# Fitting a nanobody to an addiction module antidote protein

A phenylalanine sits where the target's extended N-terminal segment meets its helices, in the middle of a site that combines exposed backbone, a hydrophobic patch and several glutamates. The target is an addiction module antidote protein from Pseudomonadota, and the binder is a 125-residue nanobody.

Target sequence: MTVTTREFDAARYLKNEKMMAMYLETVLEEGTTAEFIQALNTVARAKGMSELAEKTGIGRESLYKTLSSEKPRFDTILKIISALGLSLSINAKDAVA

Starting nanobody: QVQLQESGGGLVQPGGSLRLSCAASGFTIYNSLMSWVRQAPGEGREWVSYIFAKYDVIYYADSVKGRFTIARDNVKNTLYLLMDSLKSDDTAVYYCARSTFRVPGGRSYLVASVWGQGTQVTVSS

Computed backbone of the complex, before any changes:
């Protein structure tokens, strides 16, 4: 019925992999692609772009471009997610009445 | 049909305790961001606590830390709020909600889009 919102300071609460996983998974399930890329950008900046570049083997400028793109390469997104200590999974959806 | 039904509210004295329950149907609370939100008379809604059981993530508002405990029973698909050391300031309608994060324009928002009907908690001597 009525949707109630509250601004959430994601940077304050992105302290560990569990918080990152909850945040990203929730946006992926309910948000747009653009929202997910923006959420991933927030997480990547909180962890440190230099560290992420080292772990992925992707240059810092390429990471910035990917995370500001409307249509980033999916393989790059997967590398970033993996470097954050996270993974994606595919689950079948079952209707629950 | 996704539904949430709260129960367990009532009238208690300061220092007393209550346990609120929220029965969920139409979805599984284990992998959902579940929240308790309260609204005191004449005030806006306040996020009291949330839990994402899959990752053991729990949040409490500063106003309730150490006094309130969020819990769940995955078998009964039921969320709980254990409230201890109640104060008059805790008087409110308490809502169970399924919540999510949205990121419009790069700003993050906690959103509650599935609500129960609420249960009244009144703390007075």
């Amino acid at each position: 019925m009525t949707v109630t919102t509250r601004e959430f300071d994601a940077a304050r609460y992105l302290k560990n992999e569990k918080m990152m996983a909850m945040y990203l998974e929730t946006v992926l399930e309910e948000g747009t692609t653009a929202e997910f890329i923006q959420a991933l950008n927030t997480v990547a900046r909180a962890k440190g772009m230099s560290e992420l570049a080292e772990k992925t083997g992707i240059g810092r400028e390429s990471l910035y471009k990917t995370l500001s793109s409307e249509k980033p390469r999916f393989d790059t997104i997967l590398k970033i997610i993996s470097a954050l200590g996270l993974s994606l999974s595919i689950n079948a959806k079952d209707a629950v009445a | 049909q996704v539904q949430l039904q709260e129960s367990g509210g009532g009238l208690v004295q300061p220092g007393g305790s209550l346990r609120l329950s929220c029965a969920a149907s139409g979805f599984t609370i284990y992998n959902s961001l579940m929240s308790w939100v309260r609204q005191a008379p004449g005030e806006g809604r306040e996020w009291v606590s949330y839990i994402f059981a899959k990752y053991d993530v729990i949040y409490y508002a500063d106003s309730v830390k150490g006094r309130f405990t969020i819990a769940r029973d995955n078998v009964k698909n039921t969320l709980y709020l254990l409230m201890d050391s109640l104060k008059s300031d805790d008087t409110a309608v308490y809502y169970c909600a399924r919540s999510t994060f949205r990121v419009p324009g790069g700003r993050s928002y906690l959103v509650a889009s599935v609500w129960g009907q609420g249960t009244q908690v009144t703390v007075s001597s």

Every structure and every effect on binding described here comes from computation, not from an experiment. Each step mutates the best nanobody so far, called the reference. Residues are numbered sequentially along each chain, without an antibody numbering scheme.

## CDR3 and the target's helices

Step 1. Do R102L and S108G, both in CDR3, weaken predicted binding?

Result: Yes, severely. In the reference, Arg102 forms a salt bridge with target Glu35, while Ser108 hydrogen-bonds to target Tyr23 and the backbone of target Phe8. The mutations remove a charge and a hydroxyl, and the variant cannot be placed reliably on the target. Either loss could be responsible.

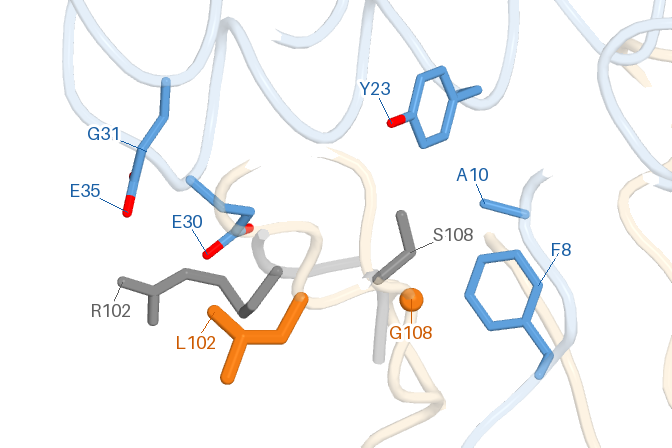
R102L and S108G near target Phe8, Tyr23 and Glu35, with old side chains in gray, new ones in orange and target residues in blue. Here and below, any dashes link polar atoms that lie close in one sampled model; the text follows the consensus of the predictions, so the two can differ.

Step 2. True or false: would R102Q with A112E boost predicted affinity?

Result: False; it stays about level, and the reference stands. Gln102 gives up the salt bridge to target Glu35, so that bridge appears dispensable here. Glu112 keeps alanine's hydrogen bond to target Thr4, which runs between backbones and needs no particular side chain.

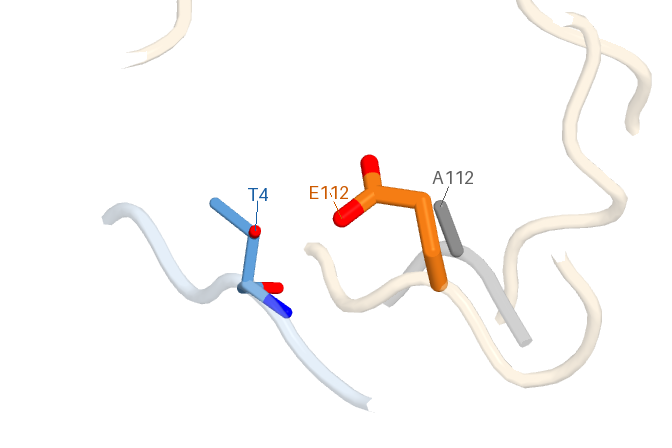
A112E beside target Thr4.

Step 3. What is the effect of F101E with G106L?

Result: Very unfavourable; modelled binding suffers badly. Phe101 normally nestles against target Phe8, Met22, Tyr23 and Thr26, and the backbone of Gly106 bonds to target Gln38. The variant has no dependable binding geometry. Burying a charge is probably costly, though leucine could also distort the loop.

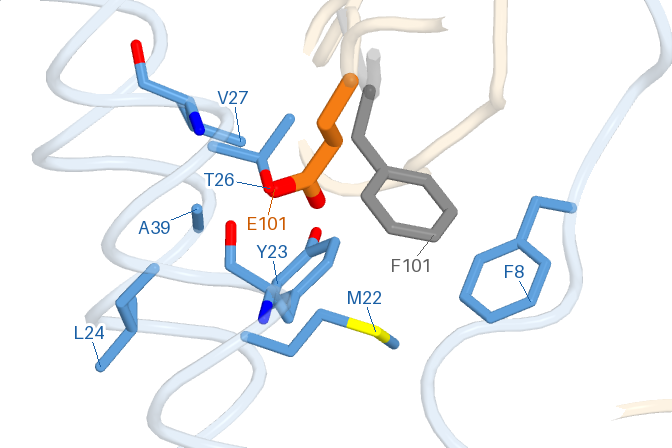
F101E, overlaid on the earlier design's pose, among target Phe8, Met22, Tyr23, Thr26 and Val27.

## The three loops around the hydrophobic patch

Step 4. Where does V57I with R107I stand against the reference?

Result: About level in predicted binding, so neither is kept. In CDR2, Ile57 touches target Lys18, Met19 and Met22, just as valine does. Ile107 rests against target Glu7 where arginine forms a salt bridge, suggesting that this charge pair contributes little.

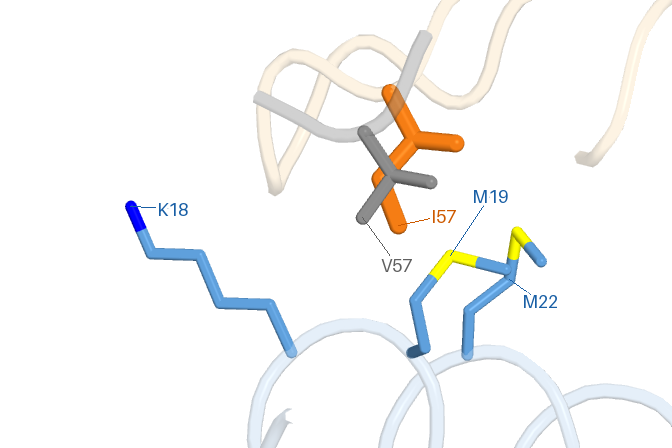
V57I against target Lys18, Met19 and Met22.

Step 5. Do V57L and F101Q weaken predicted binding?

Result: Yes, by a wide margin. No trustworthy pose emerges, so new contacts cannot be read. Glutamine is neutral but polar, and may suit the hydrophobic patch as poorly as glutamate seems to. Leucine's different branching near the target's methionines could also contribute.

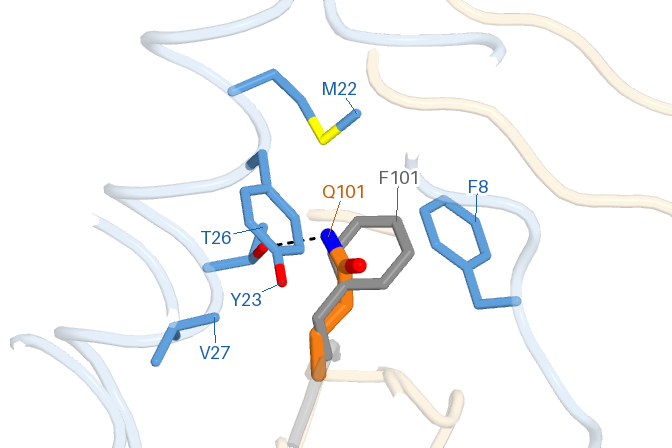
F101Q with target Phe8, Met22, Tyr23, Thr26 and Val27.

Step 6. True or false: would S32K with V57I raise affinity?

Result: True, predicted affinity goes up, and this becomes the reference. Ser32 in CDR1 has no stable partner, whereas the longer Lys32 reaches target Glu29, plausibly helped by their opposite charges. Ile57 keeps valine's neighbours. The new contact is a tempting explanation, but neither mutation is tested alone.

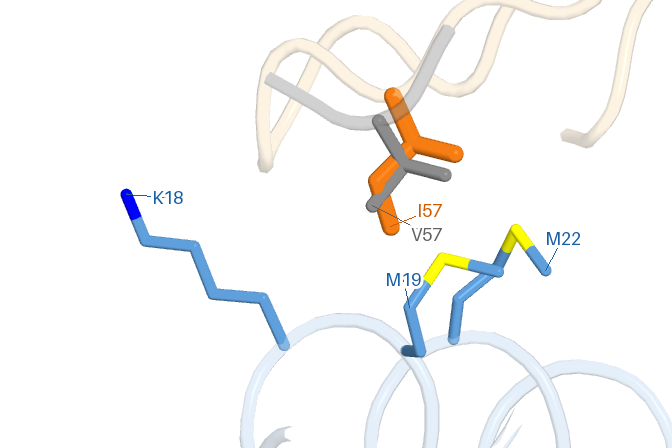
V57I beside target Lys18, Met19 and Met22.

Step 7. How do F27H and R107N affect binding?

Result: Neutral; computed binding is essentially unaltered, and the pair is dropped. Binder position 27 only grazes target Asp94 with either ring. Asn107 loses the salt bridge to target Glu7, again suggesting it is optional, although added packing by binder Val103 may compensate.

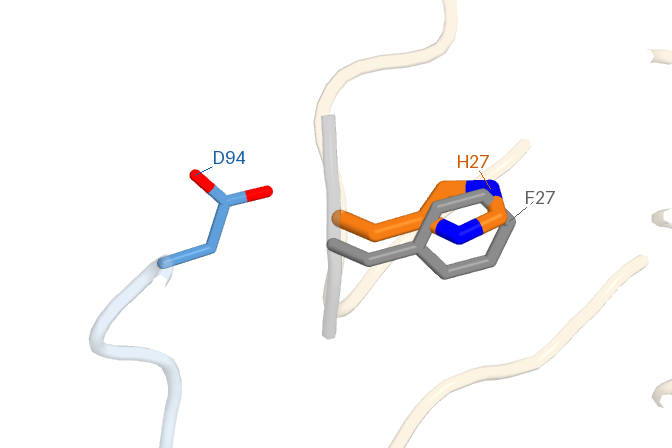
F27H near target Asp94.

Step 8. Where does F101I stand relative to the reference?

Result: Ahead in predicted binding, and it is carried forward. Ile101 lets go of target Met22 but holds target Phe8, Tyr23, Thr26 and Val27. Binder Leu33 now meets target Thr26, and binder Tyr50 packs against and hydrogen-bonds to target Tyr13. The smaller hydrophobic side chain may let neighbouring loops settle in, outweighing losses such as the salt bridge from binder Arg98 to target Glu30.

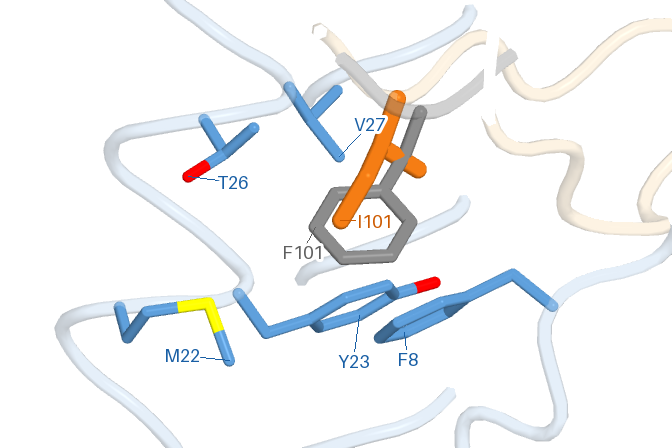
F101I among target Phe8, Met22, Tyr23, Thr26 and Val27.

Step 9. Do Y50S and I101Q weaken modelled binding?

Result: Yes, greatly. Ser50 loses tyrosine's hold on target Tyr13, Gln101 retains only target Phe8 and Tyr23, and the nanobody shifts position. Both mutations remove nonpolar surface from the interface, so both may share the blame.

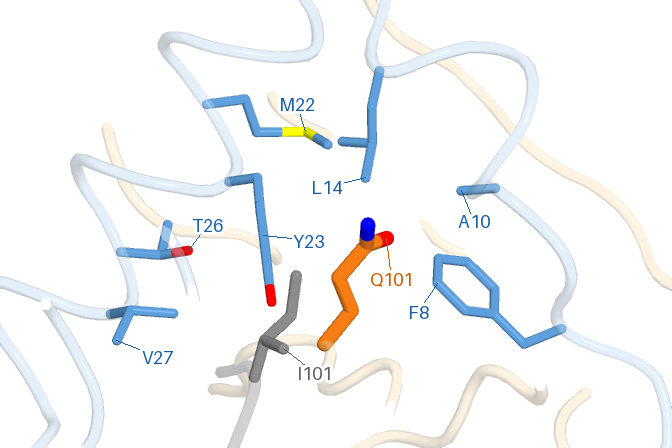
I101Q with target Phe8, Tyr23, Thr26 and Val27.

## CDR3, the acidic rim and the N-terminal segment

Step 10. True or false: would R102F with R107L boost affinity?

Result: False; predicted affinity falls steeply. The salt bridges to target Glu35 and Glu7 both vanish, and the hydrophobic replacements find almost nothing to hold. Each arginine is replaced without apparent cost in earlier steps, so the trouble may be losing both, or putting phenylalanine beside an acidic surface.

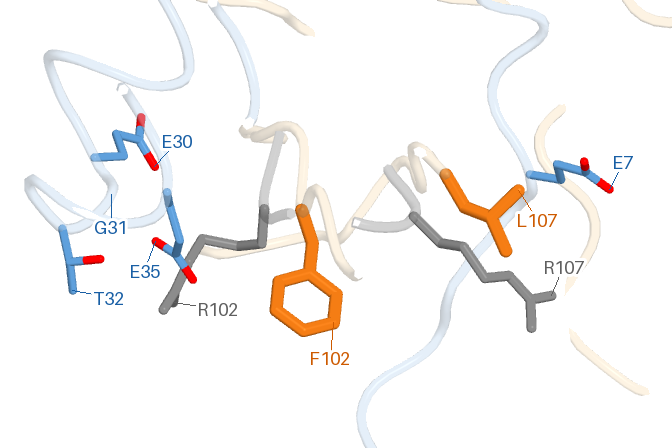
R102F and R107L near target Glu7, Glu30 and Glu35.

Step 11. What do Y109W and V111P do to binding?

Result: The predicted effect is strongly unfavourable. Tyr109 lies along target Arg6 and Glu7, but Trp109 meets target Thr2 in a displaced pose, and binder Tyr50 loses target Tyr13. This stretch of CDR3 pairs with the target's backbone, an arrangement that rigid proline or bulky tryptophan could upset.

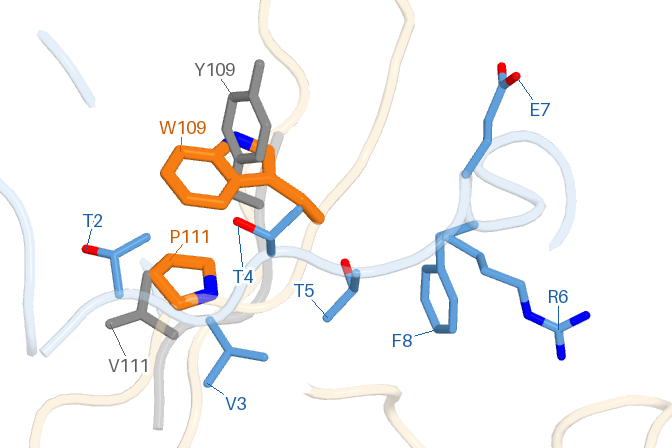
Y109W and V111P along the target segment from Thr2 to Phe8.

Step 12. Where does P104S with V111T place against the reference?

Result: Ahead in computed binding, making it the new reference. Val111 only brushes the target, while the similarly shaped Thr111 packs against target Thr5 and hydrogen-bonds to the backbone of target Thr4. Ser104, like the proline it replaces, makes little contact but may relax the loop. Binder Arg98 and Ser113 also gain bonds to target Glu30, while binder Arg45 loses its hydrogen bond to target Thr4. The credit belongs to the pair.

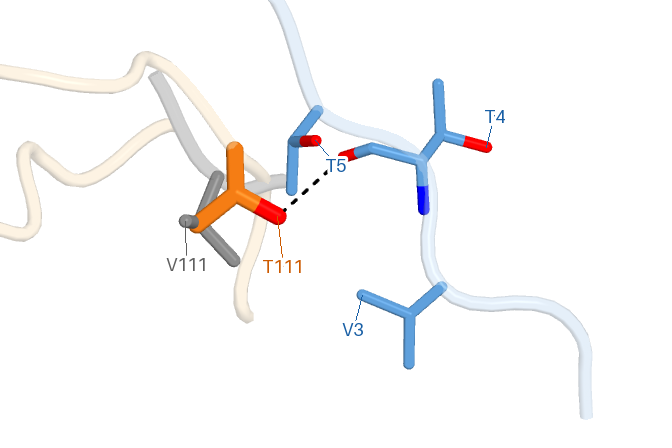
V111T beside target Val3, Thr4 and Thr5.

## CDR2 and CDR3 across the helical face

Step 13. Do F52Y and Y109L weaken binding?

Result: No, predicted binding looks unaffected, and the reference stays. Tyr52 preserves the ring's contact with target Met22 and adds a hydrogen bond to target Glu25, which may merely replace one to water. Binder position 109 now only skims the target, as either tyrosine or leucine.

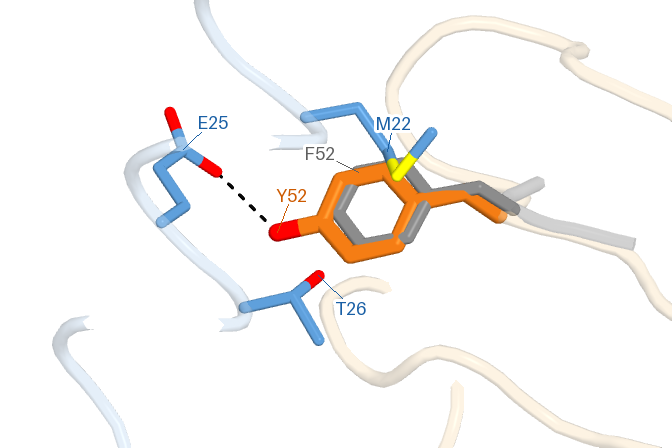
F52Y near target Met22, Glu25 and Thr26.

Step 14. True or false: would V103P increase affinity?

Result: False; expected affinity goes down. Pro103 still sits against target Val27, Glu35 and Gln38, but it lacks an amide hydrogen, and valine's backbone bond to target Glu35 disappears. So does the bond from binder Gly106 to target Gln38. These losses probably explain the decline.

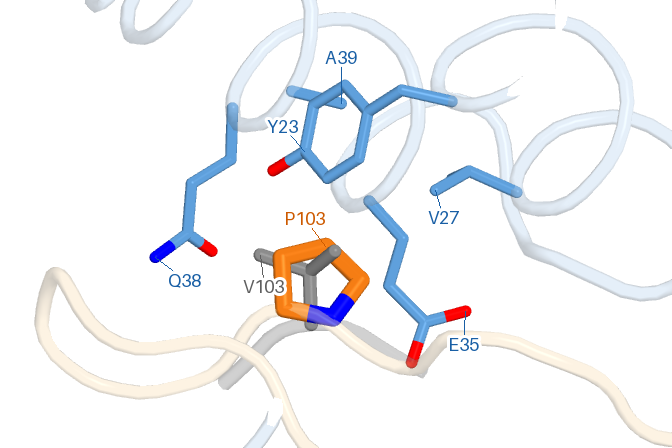
V103P against target Val27, Glu35 and Gln38.

Step 15. What is the effect of I101F, which restores the starting residue?

Result: Unfavourable; modelled binding suffers. The ring regains target Met22, but binder Leu33 loses target Thr26 and binder Tyr50 loses target Tyr13. This mirrors step 8 and supports the idea that extra bulk here costs contacts elsewhere.

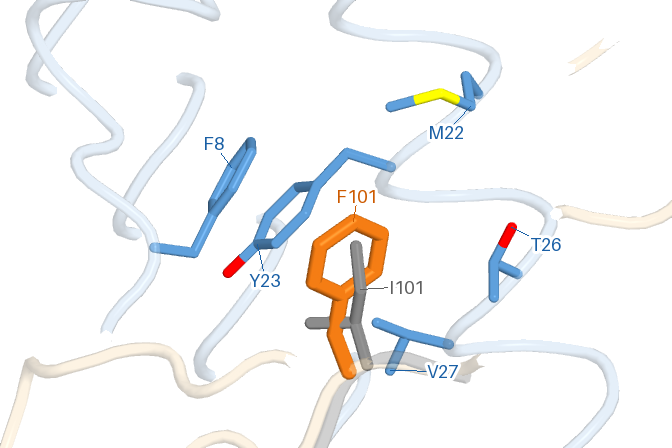
I101F among target Phe8, Met22, Tyr23, Thr26 and Val27.

Step 16. Where does Y55R stand relative to the reference?

Result: Behind it in predicted binding. Arg55 touches target Lys18, Ala21 and Met22 as tyrosine does, and swaps a hydrogen bond to target Glu25 for a salt bridge. The contacts alone do not explain the drop. Perhaps a flat ring covers this helix better than a flexible, charged chain.

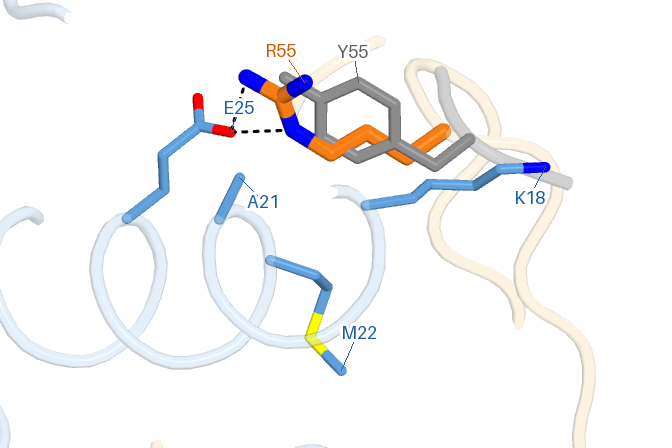
Y55R beside target Lys18, Ala21, Met22 and Glu25.

Step 17. Does I57Y weaken predicted binding?

Result: Yes, it does. Tyr57 keeps target Met19 and Met22, but both it and binder Tyr50 lose contact with target Tyr13. The larger ring may crowd this corner, and a new salt bridge from binder Asp56 to target Lys18 apparently cannot compensate.

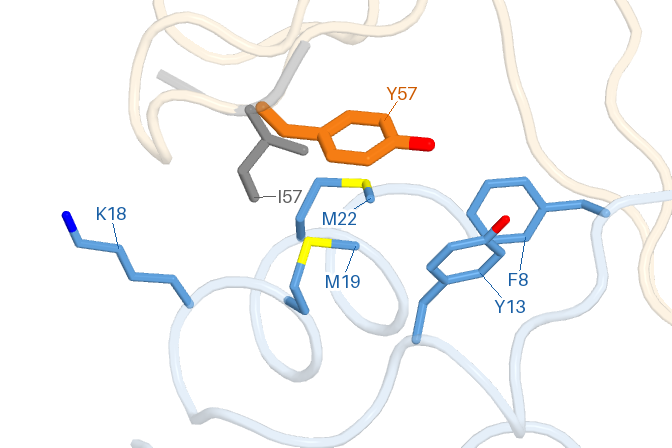
I57Y near target Tyr13, Lys18, Met19 and Met22.

## What this target wants from a binder

The best design comes from step 12 and carries S32K, V57I, F101I, P104S and V111T. Its interface is modelled with confidence, and it is predicted to bind far better than the starting nanobody.

Final sequence: QVQLQESGGGLVQPGGSLRLSCAASGFTIYNKLMSWVRQAPGEGREWVSYIFAKYDIIYYADSVKGRFTIARDNVKNTLYLLMDSLKSDDTAVYYCARSTIRVSGGRSYLTASVWGQGTQVTVSS

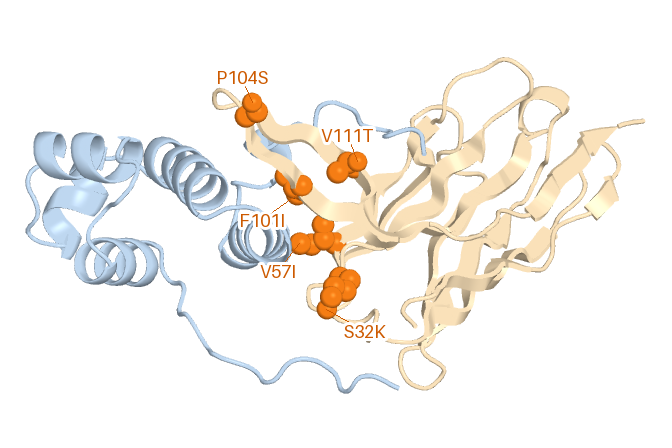
The final complex, with the target in pale blue, the binder in pale orange and side chains that differ from the start as orange spheres.

At the centre, the predictions favor a compact hydrophobic residue at binder position 101, facing target Phe8, Tyr23, Thr26 and Val27. Isoleucine beats phenylalanine in both direct comparisons. In CDR2, they favor Tyr50 and Ile57 against target Tyr13, with aromatic rings at positions 52 and 55 over target Met22.

Around that core, the favored design uses backbone hydrogen bonds from binder Val103, Gly106, Ser108 and Leu110. Lysine at position 32 and threonine at 111 appear to suit target Glu29 and the N-terminal backbone respectively, though each arrives with another mutation.

The predictions argue against proline at binder position 103, arginine at 55 and tyrosine at 57. On the less direct evidence of paired mutations, they also discourage polar residues at 101, hydrophobic replacement of both Arg102 and Arg107, and the combinations R102L with S108G and Y109W with V111P. An extra salt bridge or hydrogen bond is no guarantee of a predicted gain: the models favor a snug hydrophobic fit with the backbone pairing intact.